# Mutating a minibinder against a Micromonospora craterilacus VRR-NUC protein

The target is a VRR-NUC domain-containing protein from Micromonospora craterilacus.

Target sequence: MPPKTRTRPPGAKPRSREEAEQQEAVIELIQTGFRPVRVAHFRPVEIRPGKWITPVQGDGAGWLDLAIAGPGGQLFRELKSSTGKVEPEQQVWMDLLAAGGADVGVWRPGDLLSRRIGRELAAIRRPRRTAPPPAGVSLVDVDLEAFQLALEHIRETDPTSPAGRIATDALRRQHAAKEASRG

Starting binder sequence: MKYQLFFKEPNGKLSPITLGDDNPDLAIFDTKEEAEKFFEEQLKGFAKIPALKKYVKGFGKKQKKIKEVPDV

In silico complex, binder last:
């Protein structure tokens, strides 16, 4: 007998109006403000009454909302409302992508206006050091900016976690080191 | 005293606002009026893009929080 409690796959549910509006806004922002950055987006579709799929072949359940690529890197992002939760199938994909070294994360409405989304897009918008830096600009300084962005991201994701505390401490130490070298 | 600008989520979480996409410095100002003006100018900039205009229009007033912080 089939399981009586089987529910729809978590990644195959209709998106809320808020999440759909957020997705449209983020896609248009990328396409109009961050060229040559490209974005692919994926949403569940209703193929017949009551049946929803993510239109991704293979293990498509839980696949992330956005795959983003630019000359300086790639981002994989799930869009959630301010209170939305990552579903188990989405977490499986996020964990596997992250283990493989991908930049995986969640964008929420606040990330637009706080500039987190814009900063992450700007960070991949240009090729990484495709030409020698101008005279007086250190390659170490460019790398430090990339590390600072990554640390800010970790801190914002969960500031009270072990990783969040480490990122916070690292940012404080980096600031103190900059002040000491100035003096 | 200085004034730091935050985005306020519907659940009350505060997200620090930075000065720009290429500028990770926090949006901290000498006066509350400067912080309010900066927030409004950001909304105007986003509103130039049609999909963002509709998205941000309903959240402007509820999504602003300005907190006093020490000068240091």
């Amino acid at each position: 007998m089939p399981p009586k409690t089987r529910t729809r796959p978590p990644g195959a549910k209709p998106r809320s109006r808020e999440e759909a509006e957020q997705q449209e806004a983020v896609i248009e922002l990328i396409q109009t403000g961050f060229r040559p950055v490209r974005v692919a987006h994926f949403r569940p579709v209703e193929i017949r009454p009551g049946k929803w799929i993510t239109p991704v072949q293979g293990d498509g359940a839980g696949w992330l909302d956005l795959a983003i690529a630019g000359p300086g890197g790639q981002l994989f992002r799930e869009l959630k409302s301010s209170t939305g939760k990552v579903e188990p199938e989405q977490q499986v994909w996020m964990d596997l992508l992250a283990a493989g070294g991908a930049d995986v994360g969640v964008w929420r409405p606040g990330d637009l206006l706080s500039r987190r989304i814009g900063r992450e897009l700007a960070a991949i918008r240009r090729p990484r050091r495709t030409a020698p830096p101008p005279a007086g600009v250190s390659l170490v300084d460019v790398d430090l900016e990339a590390f600072q962005l990554a640390l800010e991201h970790i801190r914002e994701t969960d500031p009270t976690s072990p990783a969040g505390r480490i990122a916070t401490d690292a940012l404080r130490r980096q600031h103190a080191a900059k002040e000491a070298s100035r003096g | 005293m200085k004034y730091q600008l935050f985005f306020k989520e519907p659940n009350g979480k505060l997200s620090p606002i930075t000065l720009g996409d290429d500028n990770p410095d926090l949006a901290i100002f000498d006066t509350k009026e400067e912080a309010e003006k900066f927030f409004e100018e950001q909304l105007k900039g986003f509103a130039k893009i049609p999909a963002l205009k509709k998205y941000v229009k309903g959240f402007g007033k509820k999504q602003k929080k300005i907190k006093e912080v020490p000068d240091v």

Every structure and every gain, loss or tie described here is a computational estimate, not a measurement.

## Round 1: N11S+P24G+P50E

Binder residues N11 and P24, both in loops, and P50, in helix 2, only graze the target's S82, R119 and E28, respectively. The variant ranks far worse than the parent sequence and yields no reliable binding pose. Such faint contacts hardly explain this. Removing two prolines may loosen the backbone, and E50 may repel target E28.

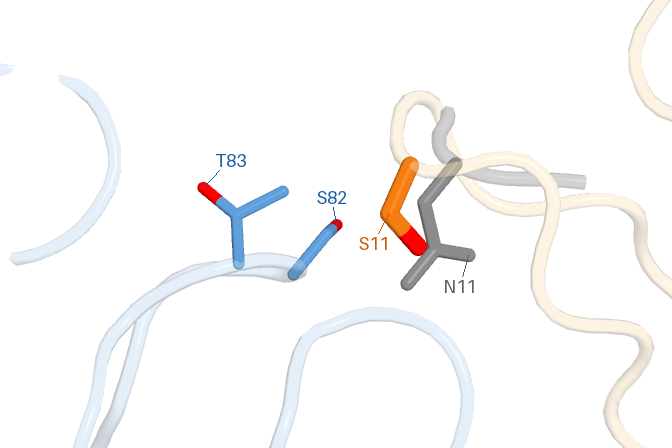
N11S near target S82 and T83, with the old side chain gray, the new one orange and target residues blue. Dashes in these pictures mark polar contacts in a single prediction; the text goes by what most predictions agree on, which may be fewer bonds.

## Round 2: F7T+I17K+P24N

Binder F7, in strand 1, rests against target G110 and L113, while loop residue I17 meets target S114 and P24 skims R119. Together the mutations are predicted to destabilize the complex severely, leaving no trustworthy pose. Losing two hydrophobic side chains around target L113 and S114 is a plausible cause, though neither loss is isolated.

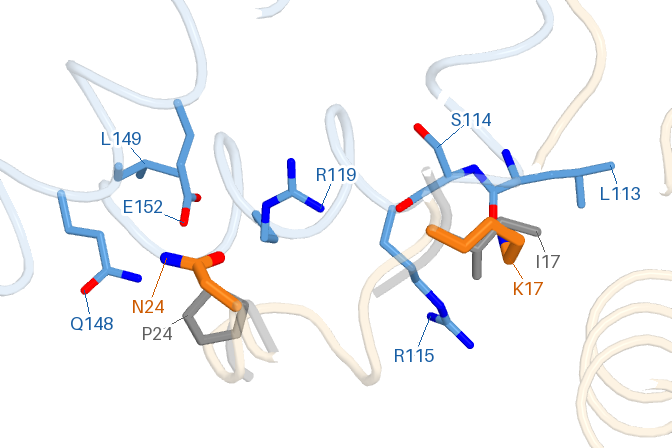
P24N and I17K, overlaid on the parent pose, near target L113, S114, R115 and R119.

## Round 3: F46W

From helix 1, binder F46 contacts target L112, L113 and R115. Tryptophan is predicted to be neutral, so the parent sequence stays. It keeps those partners and reaches target L29, but binder L52 loses touch with target L112. The patch seems to accept a larger ring without rewarding it.

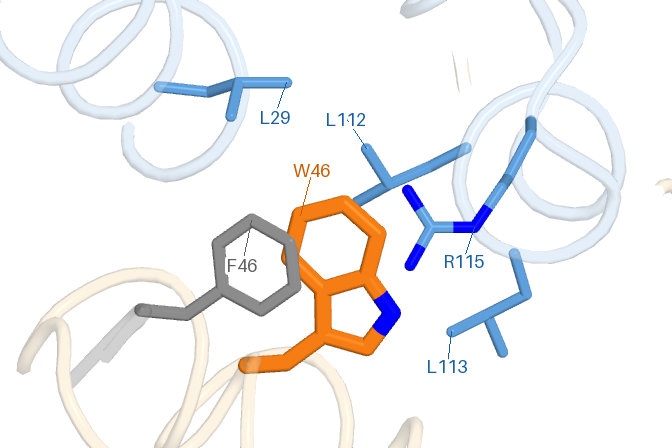
F46W among target L29, L112, L113 and R115.

## Round 4: E9F+D21H+Y55N

Binder E9, in strand 1, hydrogen-bonds to the target's G110 backbone. Loop residue D21 forms a salt bridge with target R115 and touches F34 and G118, while Y55, in helix 2, lies across target E21, Q22, A25, P109 and L112.

This combination ranks far worse, with no dependable pose. It removes two acidic groups and a broad aromatic surface at once, and any of these losses could matter.

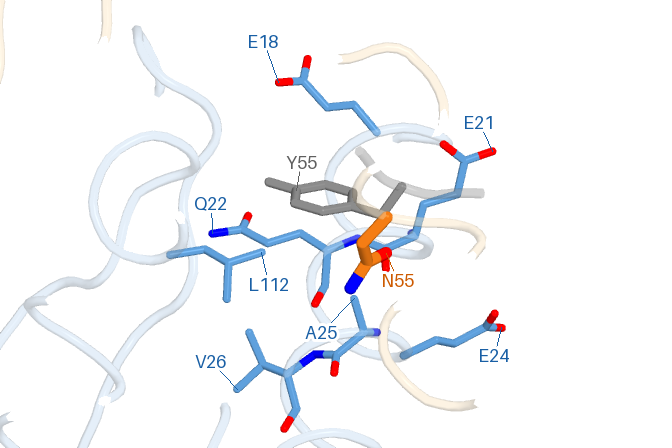
Y55N, overlaid on the parent pose, near target E21, Q22, A25 and L112.

## Round 5: E9L

Here only binder E9 changes, the residue hydrogen-bonded to the backbone of target G110. Leucine is predicted to be strongly deleterious, and the binder no longer settles into a credible pose. A hydrophobic side chain probably suits these polar surroundings poorly, which could also account for round 4.

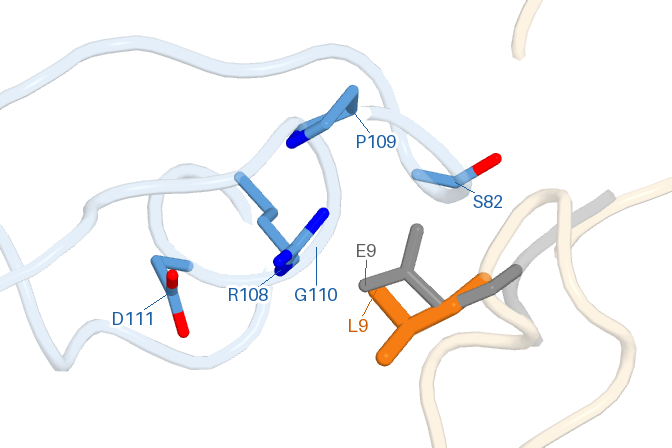
E9L, overlaid on the parent pose, near target S82, R108, G110 and D111.

## Round 6: V56W

Binder V56, in helix 2, makes only marginal contact with target L112. The mutation is predicted to weaken binding. W56 reaches target L113, but the binder loses E9's hydrogen bond to G110, L43's contact with L113 and F46's with L112. The bulky indole appears to displace neighbors that already cover this patch.

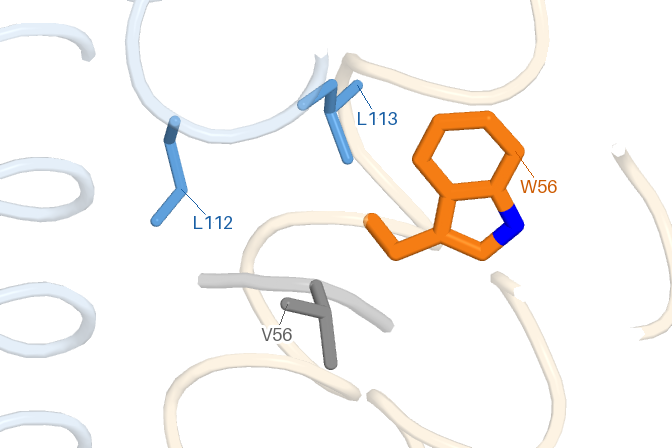
V56W beside target L112 and L113.

## Round 7: E9D

Binder E9, with its hydrogen bond to target G110, is shortened by one methylene. The variant ranks better and becomes the parent sequence.

D9 sits against target S82 and gives up the hydrogen bond, while binder L52 slips off target L112. That bond is evidently dispensable. Given the leucine result, the position seems to favor a polar or acidic group, best held on a short side chain.

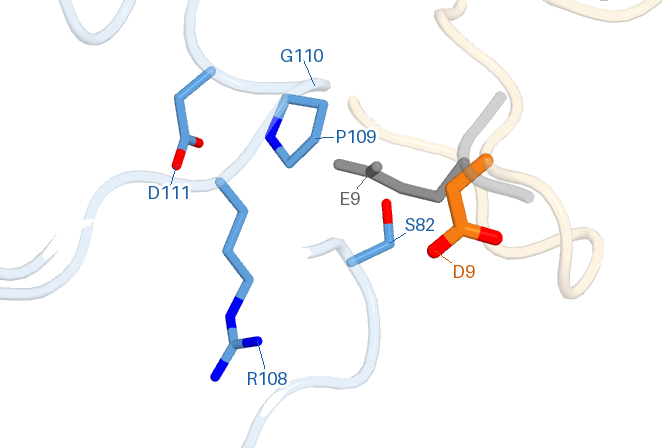
E9D near target S82, R108, G110 and D111.

## Round 8: P16Y+A51N+L52Q

Binder P16, in strand 2, brushes target S114. In helix 2, A51 touches target E24 and E28, hydrogen-bonding to E28 through its backbone, and L52 meets target A25 and L29. A large loss of binding strength is predicted.

N51 preserves the alanine's contacts, Y16 finds target R155 and P159, and Q52 keeps only A25. Binder D22 gains a salt bridge to R125 and Y55 a hydrogen bond to P109, but F7 leaves P109 and D9 leaves S82. Losing the leucine pairing with target L29 may contribute, and the new contacts do not compensate.

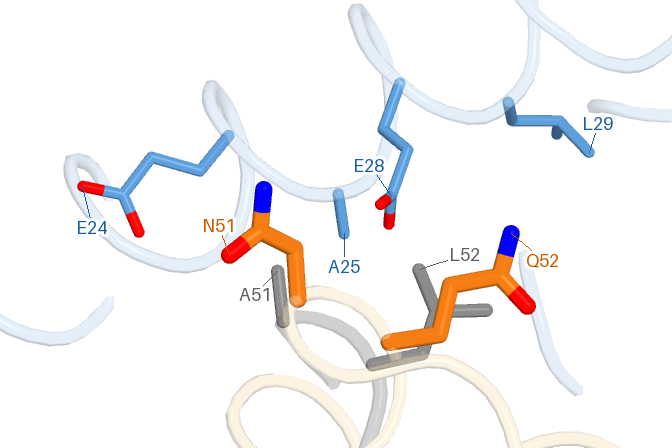
A51N and L52Q near target E24, A25, E28 and L29, with the parent overlaid on the new pose.

## Round 9: L43I

In the current parent, binder L43 of helix 1 only skirts target L113. Isoleucine ranks about the same and is not kept. It sits more closely against L113, and binder D22, L26 and L52 gain contacts with target R125, R155 and L112, respectively. Extra contacts alone evidently need not improve a design.

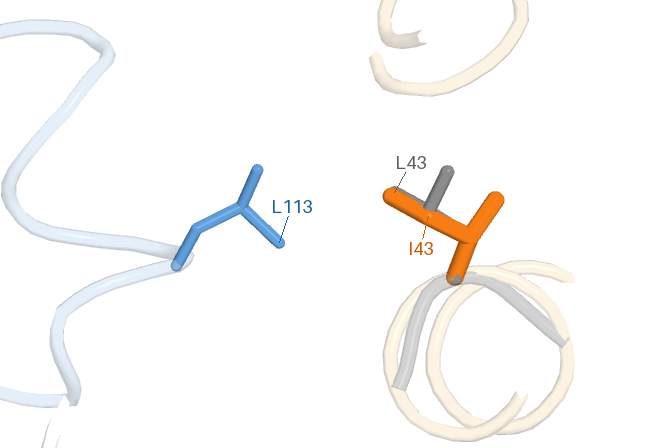
L43I beside target L113, with the parent overlaid on the new pose.

## Round 10: D21E+A51V+Y55H

Binder D21 pairs with target R115 and touches G118, A51 sits against target E24 and E28, and Y55 spans target E21, Q22, A25, P109 and L112. The set is predicted to be highly deleterious, and no convincing pose emerges. A longer acid could misalign the salt bridge, valine could crowd the target helix, or histidine could cover too little surface; this round cannot distinguish them.

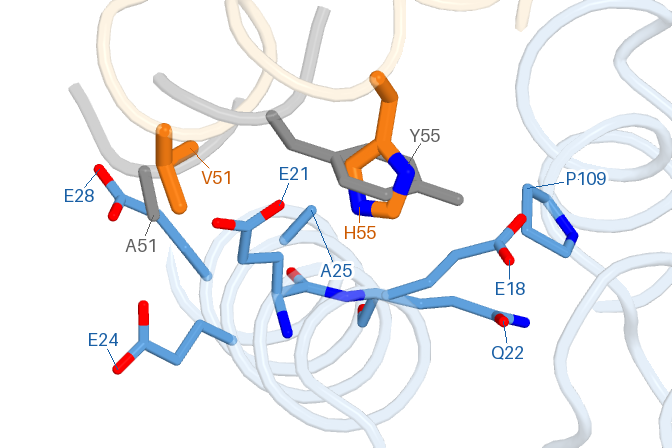
Y55H and A51V near target E21, Q22, E24, A25, E28 and P109.

## Round 11: Y55F

Binder Y55 loses only its hydroxyl, at the site formed by target E21, Q22, A25, P109 and L112. The predicted effect is neutral, and the parent sequence is unchanged. F55 keeps all these contacts, suggesting that the ring does the work. Elsewhere, binder L52 regains target L112 and F7 loses P109.

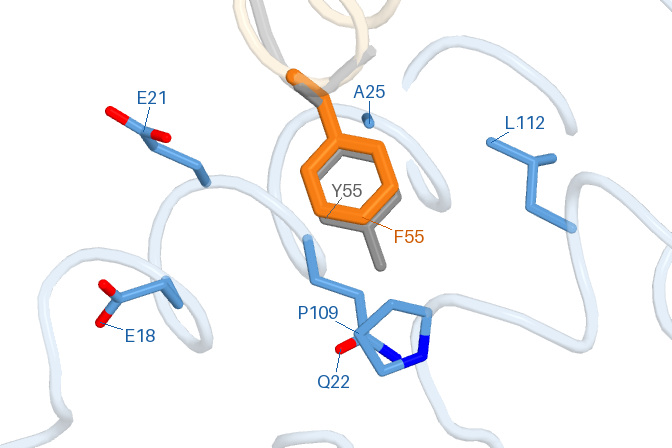
Y55F among target E21, Q22, A25, P109 and L112, with the parent overlaid on the new pose.

## Round 12: F7Y+D21H+F59H

Binder F7 contacts target P109, G110 and L113, D21 pairs with target R115, and loop residue F59 leans on target L113. These mutations are predicted to destabilize the complex.

Y7 retains its contacts. H21 touches target F34 and G118 without the salt bridge, and H59 trades L113 for a hydrogen bond to target E21. Binder F46 also loses L112, while peripheral contacts form with target E156, L171 and H175. The missing charge pair and thinner hydrophobic cover are likely costs.

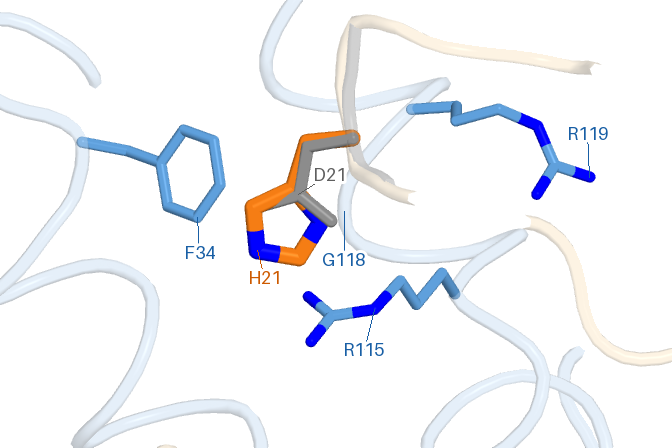
D21H near target F34, R115, G118 and R119, with the parent overlaid on the new pose.

## Round 13: I49M

Binder I49, in the loop before helix 2, touches target E28 and L29. Methionine is predicted to strengthen binding and is carried forward alongside D9. M49 contacts only E28, but binder L52 gains a backbone hydrogen bond to E28 and returns to target L112. An unbranched, flexible side chain may let helix 2 seat better.

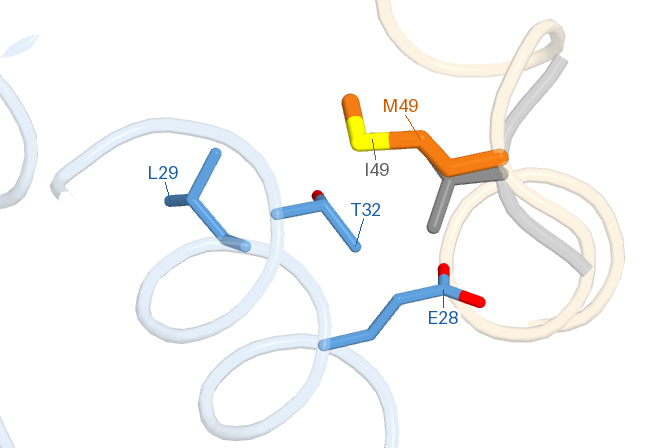
I49M near target E28, L29 and T32.

## Round 14: D9E+Y55I+F59M

Binder D9 rests on target S82, Y55 on target E21, Q22, A25 and L112, and F59 on target L113. Against the updated parent sequence, the variant ranks much worse.

E9 now approaches the like-charged target D111, I55 reaches only E21 and Q22, and M59 keeps L113. Other contacts shift both ways, with binder F46 leaving target R115 and D21 reaching F34. Charge repulsion and the loss of the ring at 55 are both plausible causes.

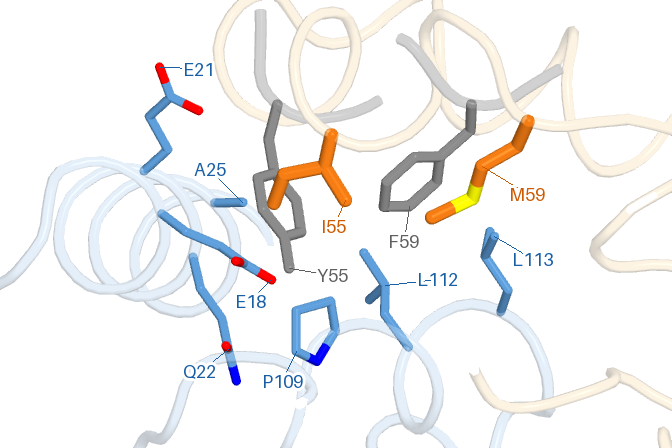
Y55I and F59M near target E21, Q22, A25, L112 and L113.

## Round 15: S15W+G20S+Y55F

Binder S15, in strand 2, has no lasting target contact, and loop residue G20 lightly touches target R115 and R119. Y55 covers target E21, Q22, A25 and L112. The combination is predicted to be beneficial, and all three mutations enter the parent sequence.

W15 lies against target R108, G110 and D111, S20 remains peripheral, and F55 adds P109. Binder N11 gains a hydrogen bond to the target's S82 backbone, while F7 loses P109, and I17 and F39 lose L113. The surface newly covered by tryptophan is an appealing explanation, since Y55F was neutral earlier, but S15W is not tested alone.

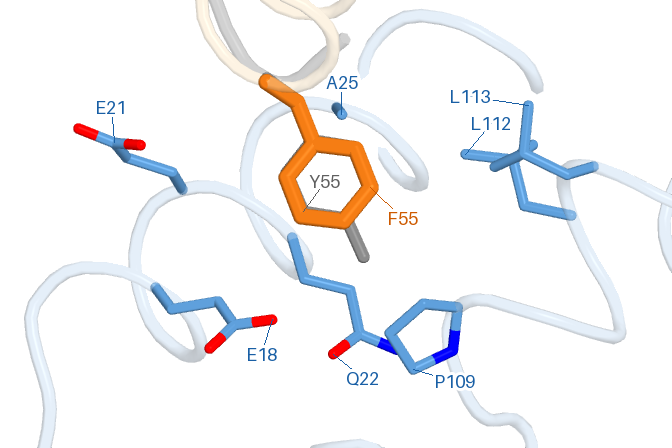
Y55F near target E21, Q22, A25, P109 and L112.

## Round 16: F7Y

Binder F7, against target G110 and L113, gains a hydroxyl. The ranking is essentially unchanged, so F7 stays. Tyrosine makes the same contacts, suggesting that round 12's decline came mainly from its other mutations, although the parent differed.

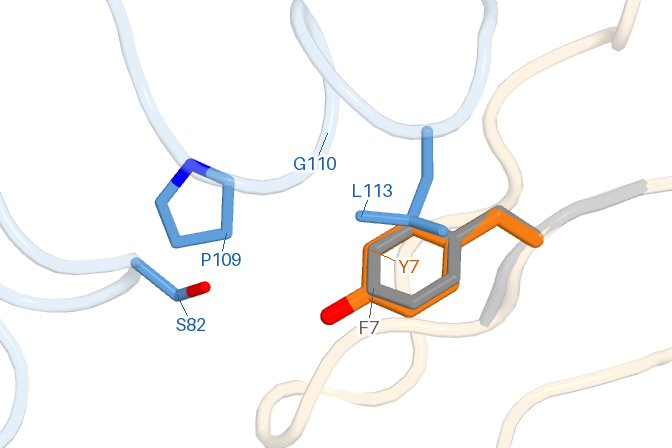
F7Y near target P109, G110 and L113, with the parent overlaid on the new pose.

## Round 17: M49H

Binder M49 lies along target E28. Histidine is predicted to leave binding about as strong and is not adopted. It also contacts E28, so this position apparently tolerates a polar ring as well as methionine.

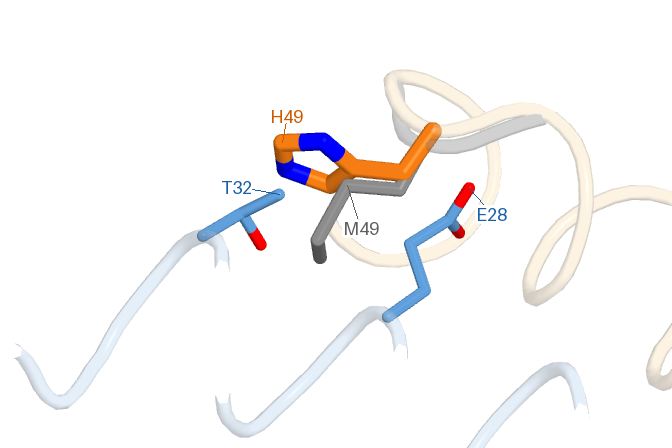
M49H near target E28 and T32, with the parent overlaid on the new pose.

## What the target favors

The best design comes from round 15 and carries E9D+S15W+G20S+I49M+Y55F. It ranks far better than the start, and its interface is predicted with confidence.

Final binder sequence: MKYQLFFKDPNGKLWPITLSDDNPDLAIFDTKEEAEKFFEEQLKGFAKMPALKKFVKGFGKKQKKIKEVPDV

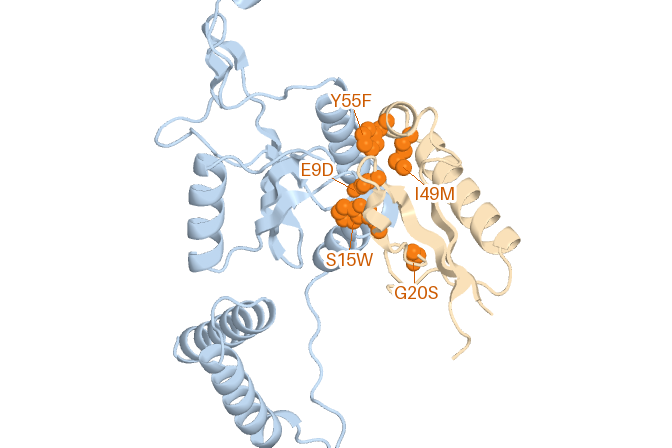
The final complex, with the target pale blue, the binder pale orange and side chains that differ from the start as orange spheres.

The predictions favor hydrophobic cover over target A25, L29, P109, L112 and L113, supplied by binder F7, F46, L52, F55 and F59. Phenylalanine or tyrosine serves at 7 and 55, and phenylalanine or tryptophan at 46. Variants without an aromatic six-membered ring at 7, 55 or 59, or without leucine at 52, all rank worse, though each carries other mutations.

Around this core, the models favor a short acid at binder position 9, beside target S82, and probably tryptophan at 15, over target R108, G110 and D111. Methionine or histidine suits 49, next to target E28. Polar anchors worth preserving are the salt bridge from binder D21 to target R115 and the hydrogen bonds from T18 to S114 and R119, from Q42 to L113 and R115, and from the backbone of A51 and L52 to E28. The predictions argue against leucine at 9, tryptophan at 56, and trading core packing for scattered peripheral contacts.